Mutating a nanobody against threonylcarbamoyl-AMP synthase

The target is a bacterial threonylcarbamoyl-AMP synthase.

Target sequence: MKHVPLLDTATAAEKLRIGQVIAYPTEAVYGLGCDPANETAVRKILAMKGRHESAGLVLIASELSELQPWVAEVDPALLDKAMKTWPGPITWLFPRAKGVPDYVAGRHPTVAVRITAHGPSRDLCRAFGSALISTSANHTAASPARSAQEVENYFGDQLAGILAGELGGAQNPSEIRDLVSGETLRQG

Starting nanobody, numbered sequentially rather than by an antibody scheme: QVQLQESGGGLVQAGGSLRLSCKASGISVSKSLMTWYRQAPGKERELVALIKPSGSTFTVDSVKGRFTISRDNVQNTVYLEMNNLKPEDTAVYYCNARDFRLFLDYWGQGTQVTVSS

Computed backbone of the complex, before any changes:
Amino acid sequence: MKHVPLLDTATAAEKLRIGQVIAYPTEAVYGLGCDPANETAVRKILAMKGRHESAGLVLIASELSELQPWVAEVDPALLDKAMKTWPGPITWLFPRAKGVPDYVAGRHPTVAVRITAHGPSRDLCRAFGSALISTSANHTAASPARSAQEVENYFGDQLAGILAGELGGAQNPSEIRDLVSGETLRQG
Amino acid sequence: QVQLQESGGGLVQAGGSLRLSCKASGISVSKSLMTWYRQAPGKERELVALIKPSGSTFTVDSVKGRFTISRDNVQNTVYLEMNNLKPEDTAVYYCNARDFRLFLDYWGQGTQVTVSS
Repeated sequence: MKHVPLLDTATAAEKLRIGQVIAYPTEAVYGLGCDPANETAVRKILAMKGRHESAGLVLIASELSELQPWVAEVDPALLDKAMKTWPGPITWLFPRAKGVPDYVAGRHPTVAVRITAHGPSRDLCRAFGSALISTSANHTAASPARSAQEVENYFGDQLAGILAGELGGAQNPSEIRDLVSGETLRQG
Repeated sequence: QVQLQESGGGLVQAGGSLRLSCKASGISVSKSLMTWYRQAPGKERELVALIKPSGSTFTVDSVKGRFTISRDNVQNTVYLEMNNLKPEDTAVYYCNARDFRLFLDYWGQGTQVTVSS
């Protein structure tokens, strides 16, 4: 069997809960996702990408409450700054909450987080009930997958499935900004 | 020690109602992600409903409008109100709690729900 199954939202969420890795469409590219609390699943994504844990990964969510376990408390003015861009295509580096593992946040004192506006991704987060790992679906140095077929070509035998849905209309992955300094680390 | 105890299962005729309870100790239901799952014989476990610390809920389409998740913070208990039950709702129902301070999941032992036609 060479075909990776297309999953509906509830099925994809269940795969995530049992520690499996899936691909799913985002605004611009397909992402790889897993339960950020499952170390084995997160390390599988790192291995699939050839990515060292020191780099850290992004967490996406459907609402702020899903992110709060992962981020430290911040000044209400800083939180409001991020919230004015969300739901949306800006990833903010928040100060990292105590206990967030290095396999999620890397060597950073911050964790990269975003409340997504993209319907399929947002619905997946809602069904999962908490934040998800999100990283582009590609090997190191390769172009991110922009179709289910490209995802299958890259990772077919390593995925539990691909969430059905369309990419959003964005050309590029999200912008990354540091919350405290305001510095842009990656252009959108 | 964290413990989750499900109760309220049983045999019911199609169209009937049941209320499942998940009483927690050692963990606060109001500060945890609380989820009901079910597993029918020979099938994989599937999500039924969840309630987040914020109070927001999610219920899968197959039971939406029939099942309602809620919680009682004083009794530290989560409920699943099941109405208009159908034979396909027959399963063992499990309570799960995710503790965000420790990033751990806890499971109850489950309660059997059997819906006869």

Every structure here is a computed model, so read each effect on binding as a prediction and not a measurement.

Each step is compared with the reference, meaning the best design so far, which at first is the starting nanobody. The binder's L50, in CDR2, rests against the target's G129. True or false: L50F is predicted to cost the binder some of its binding? True, and the loss is large, so L50 stays. The model finds no convincing way to dock the variant. Glycine has no side chain, so position 50 lies close to the target's backbone, where there may be too little room for a rigid phenyl ring.

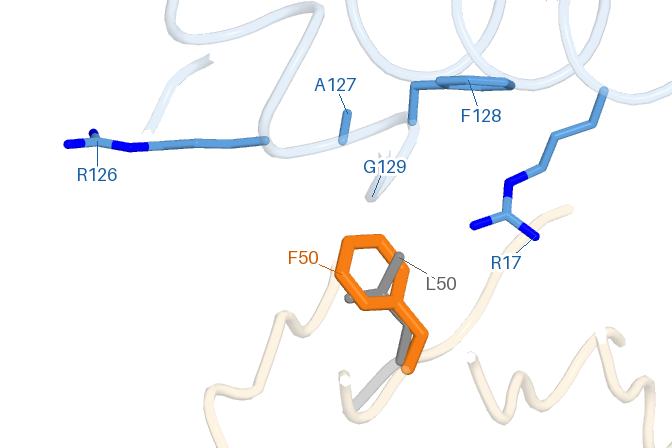
L50F beside target residues R126 to G129 and R17, with the old side chain in gray, the new one in orange and the target's residues in blue. Dashes in these pictures mark polar contacts in a single prediction; the discussion ignores those that don't recur across predictions.

The binder's S54, also in CDR2, only grazes the target's E63 and S65. What does S54E do to the predicted strength of the complex? It weakens it, and the reference is unchanged. The variant has no reliable modeled position on the target. A plausible cause is that glutamate brings a longer, negatively charged side chain up to E63, which is itself negative.

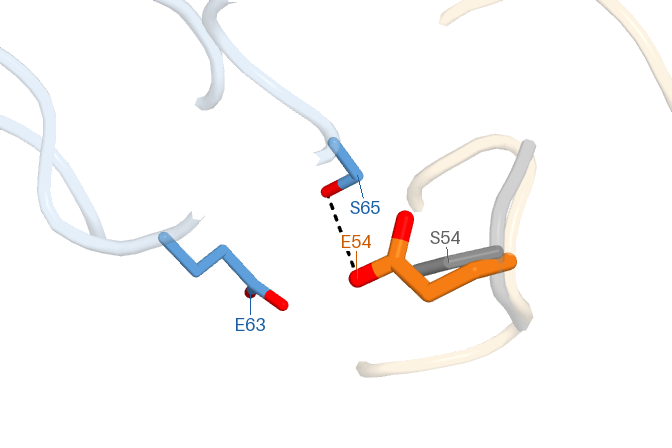
S54E with the target's E63 and S65.

Further along CDR2, the binder's F58 lies against R126 and A127, near the end of a target helix. Does predicted binding rise after F58I? No, it falls steeply, and F58 is kept. No trustworthy complex emerges. Isoleucine is hydrophobic too, but it is shorter and branches near the backbone, so it probably cannot replace the flat face that a ring offers to this helix.

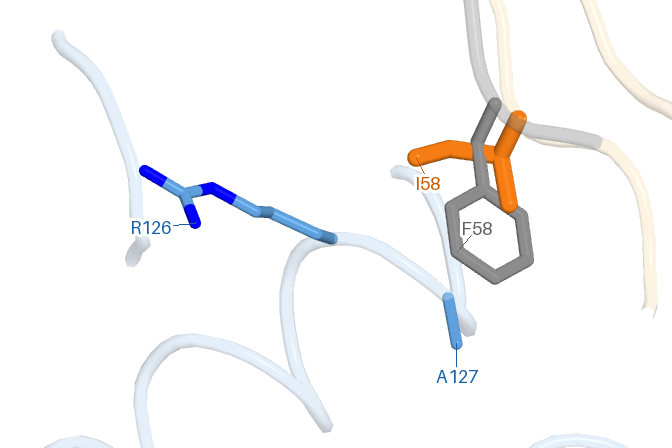
F58I with the target's R126 and A127.

In CDR3, the binder's F100 touches the target's P69 and S130. Is F100Y bad news for binding? No, it is good news: predicted binding rises, and this design becomes the reference. Y100 still leans on P69, and it trades the S130 contact for a hydrogen bond to the backbone of G129. Elsewhere, the binder's S54 gains a hydrogen bond to E63. Tyrosine likely suits this spot because it keeps the ring against proline while adding a hydroxyl within reach of a polar backbone group.

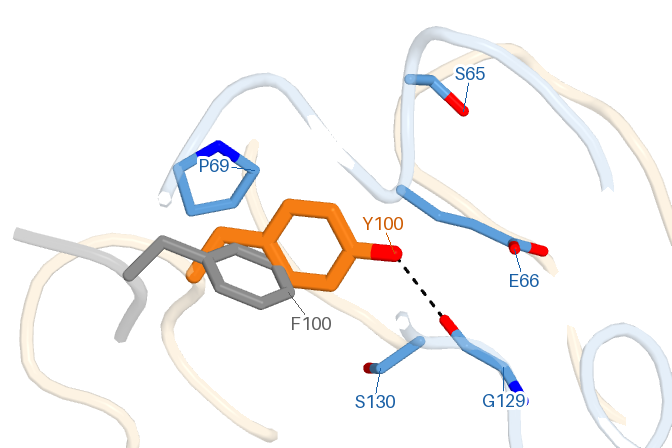
F100Y among the target's S65, E66, P69, G129 and S130.

The binder's S54 now has that hydrogen bond to the target's E63. Imagine a version that differs from the reference only by S54F: how would its affinity compare? It is predicted to be lower, so serine remains. F54 settles against the target's S65, but it cannot hydrogen bond to E63. A bulky nonpolar ring seems a poor exchange for a small hydroxyl on this polar patch.

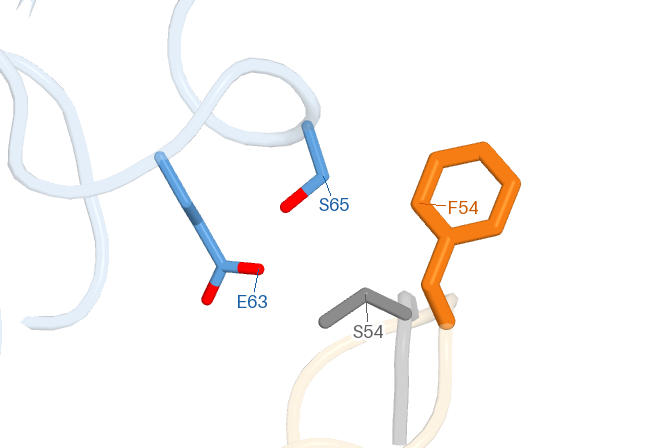
S54F next to the target's E63 and S65.

In the current reference, the binder's L50 sits against the target's A127. True or false: L50E would cost the binder some of its predicted binding? True, a great deal of it, and the mutation is dropped. The model cannot place this variant with any certainty. The last turn of a helix exposes backbone carbonyl oxygens, which carry partial negative charge. A carboxylate pushed toward them would probably be repelled and would lose contact with water as well.

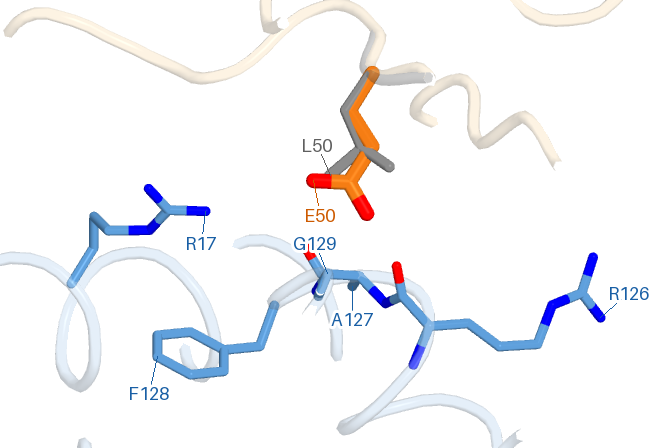
L50E overlaid on the earlier design's pose, with target residues R126 to G129 and R17.

At the base of CDR3, the binder's N96 makes only glancing contact with the target's R17. What does N96L do to the strength of the modeled complex? It weakens it, so N96 stays. L96 does press against R17, but the binder's F103 loses its contact with the target's P69, and the binder's D105 ends up near the target's D35, a like charge. The leucine may shift CDR3 enough that these costs outweigh the new packing.

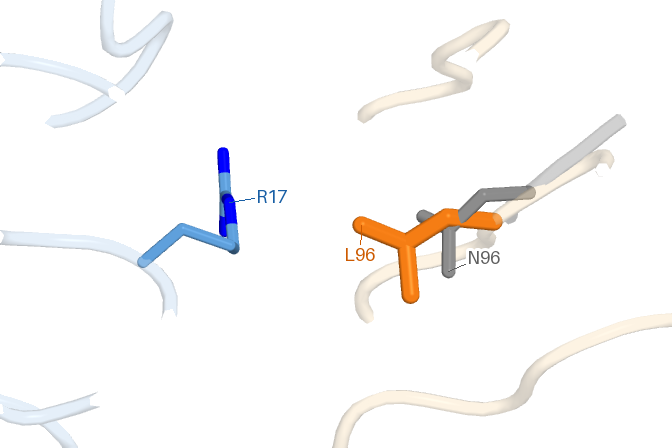
N96L beside the target's R17.

The binder's L50 is still in contact with the target's A127. Is binding expected to rise after L50N? Yes, it rises, and the new reference carries N50 along with Y100. The asparagine forms hydrogen bonds to the backbone of R126 and A127. It is close to leucine in size, and its neutral amide can donate hydrogen bonds to the carbonyls at the helix end. This reading also fits the earlier variants, since phenylalanine is bulkier and neither it nor glutamate has a donor in its side chain.

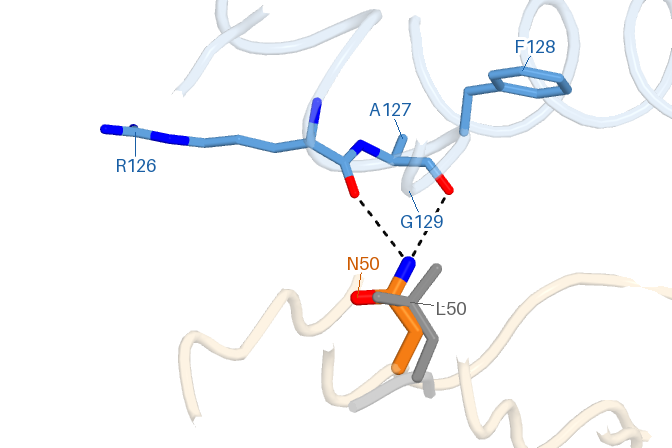
L50N with the target's R126, A127, F128 and G129.

Close by, the binder's F58 covers the target's R126 and A127. Does F58Q spell trouble for binding? Yes, predicted binding suffers badly, and the reference keeps F58. The variant yields no dependable docked structure. Glutamine is flexible and polar, and it presumably cannot cover the methyl group of A127 and the hydrocarbon stretch of R126 as a ring does.

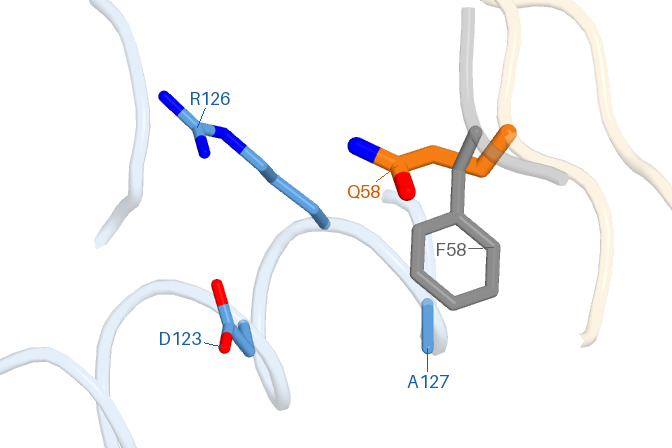
F58Q near the target's D123, R126 and A127.

The binder's S54 continues to hydrogen bond with the target's E63. Suppose the only change to the reference is S54H: how would affinity compare? The prediction is lower affinity, and S54 is retained. H54 contacts the target's S65 and forms a hydrogen bond to its Q68, but the bond to E63 is gone. Glutamate, phenylalanine and histidine all do worse here, which suggests that serine's small size and its fit to E63 matter more than polarity alone.

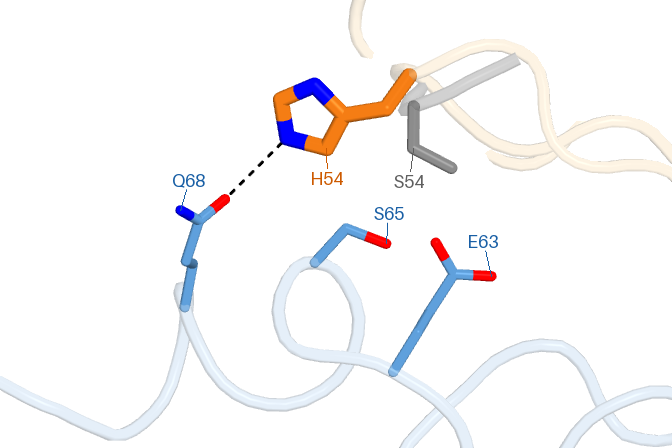
S54H with the target's E63, S65 and Q68.

Another CDR2 serine in the binder, S56, also hydrogen bonds to the target's E63. True or false: S56V is expected to cost the binder some binding? True, binding is lost, so S56 stays. V56 touches E63 but has no hydroxyl to offer it. Elsewhere, the binder's V60 gains contact with the target's A10, and the binder's N96 gains a hydrogen bond to R17. These gains apparently do not make up for replacing a polar partner of the carboxylate with a nonpolar one.

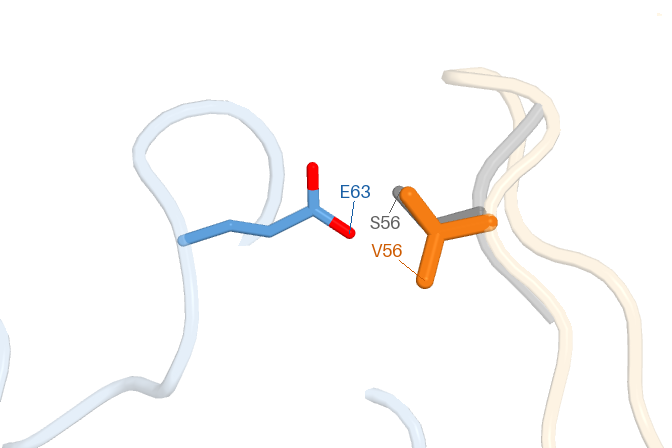
S56V beside the target's E63.

The binder's F58 remains against the target's R126 and A127. What does F58H do to the predicted strength of the complex? It weakens it, and the mutation is set aside. H58 touches the same residues, so the contacts alone do not explain the drop. Histidine's ring is smaller and more polar and may bury less nonpolar surface. Still, the loss is milder than with isoleucine or glutamine, which points to the value of a flat ring.

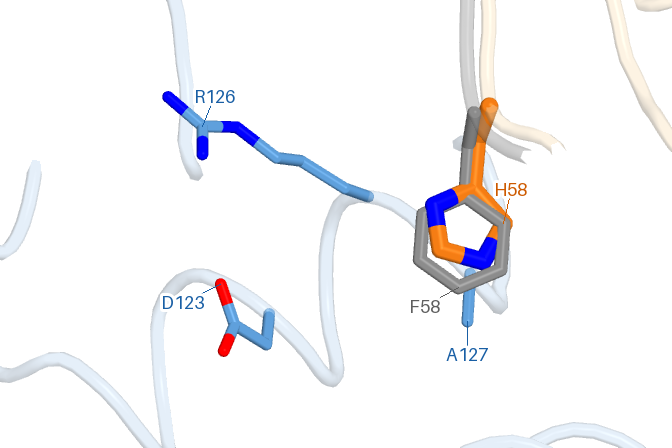
F58H with the target's D123, R126 and A127.

The binder's N50 hydrogen bonds to the target's backbone at R126 and A127. Does modeled binding rise after N50D? No, it falls sharply, and N50 stays. The model no longer settles on a credible complex. Aspartate has almost the shape of asparagine, but it replaces the donor NH2 with an oxygen and carries a negative charge. Together with L50E, this suggests that the helix end rejects acids even when their size is suitable.

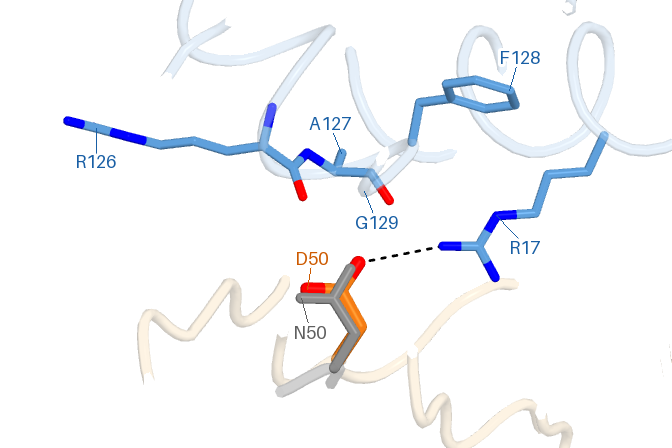
N50D with target residues R126 to G129 and R17.

The reference still has F58 lying on the target's R126 and A127. Is F58W bad news for binding? No, binding is predicted to rise, and W58 joins N50 and Y100 in the reference. The tryptophan keeps contact with R126 and A127 and also reaches A10, on another target helix. Its larger ring system probably spans more of this surface. That fits the whole series, in which tryptophan leads, phenylalanine follows, histidine trails and the side chains without rings fare worst.

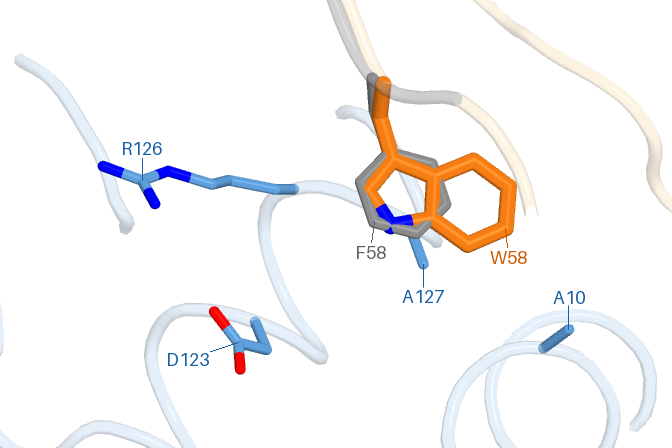
F58W with the target's A10, D123, R126 and A127.

In CDR3, the binder's D105 forms a salt bridge with the target's R17. Picture the reference with D105F as its only change: how would its affinity compare? It is expected to be lower, so D105 is kept. F105 lies against R17, as the binder's W107 now does, and the binder's R98 is no longer close to that like charge. However, the salt bridge to R17 is gone, and so is the one between the binder's R45 and the target's E14. The lost charge pairs seem to be worth more than the added packing.

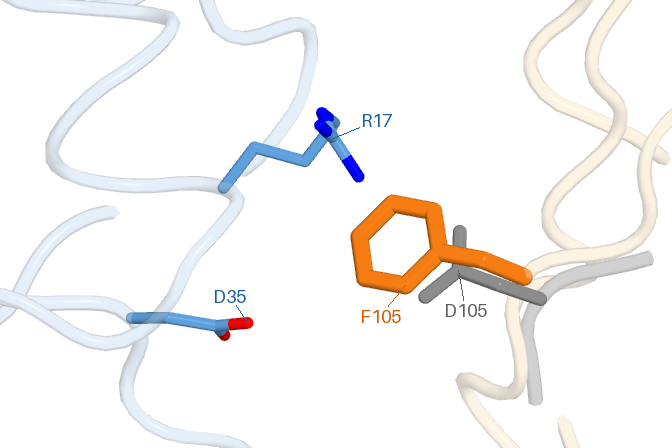
D105F near the target's R17 and D35.

The best design overall carries L50N, F58W and F100Y. It is predicted to bind far better than the starting nanobody, and its interface is modeled with confidence.

Final sequence: QVQLQESGGGLVQAGGSLRLSCKASGISVSKSLMTWYRQAPGKERELVANIKPSGSTWTVDSVKGRFTISRDNVQNTVYLEMNNLKPEDTAVYYCNARDYRLFLDYWGQGTQVTVSS

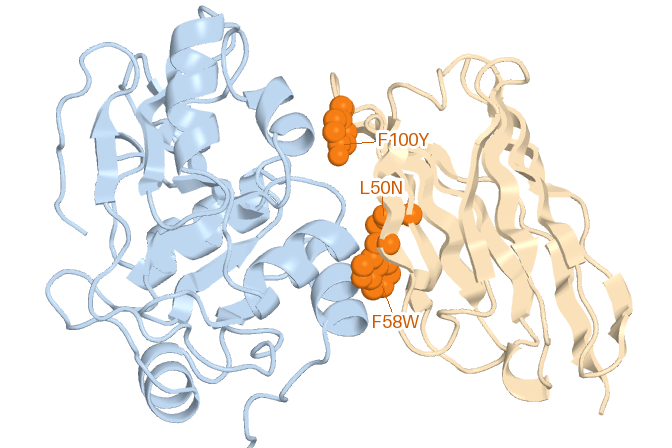
The whole final complex, with the target in pale blue, the binder in pale orange and the side chains that differ from the start as orange spheres.

Against this target, the predictions favor a binder that fits closely around the helix end and loop from R126 to G129. They favor a compact, neutral hydrogen bond donor at binder position 50, a large aromatic side chain at 58 that spans the target's A10, R126 and A127, and a tyrosine at 100 that rests on P69 while bonding to the G129 backbone. Around the target's E63, they favor small hydroxyl side chains at 54 and 56. Near its R17, they favor asparagine over leucine at 96 and aspartate over phenylalanine at 105.

Other binder residues support the modeled interface, although no step tests them. K52 pairs with the target's E63 and E66, R45 with E14 and R98 with D35, while F103 lies against A37, P69 and W70. L33 touches G129, L47 touches A10 and A127, and V60 touches A10.

The predictions argue against an acid or a bulky ring at 50, a small ring or no ring at 58, and larger side chains at 54. They also argue against giving up a hydrogen bond to E63 or the salt bridge to R17 in exchange for nonpolar contact.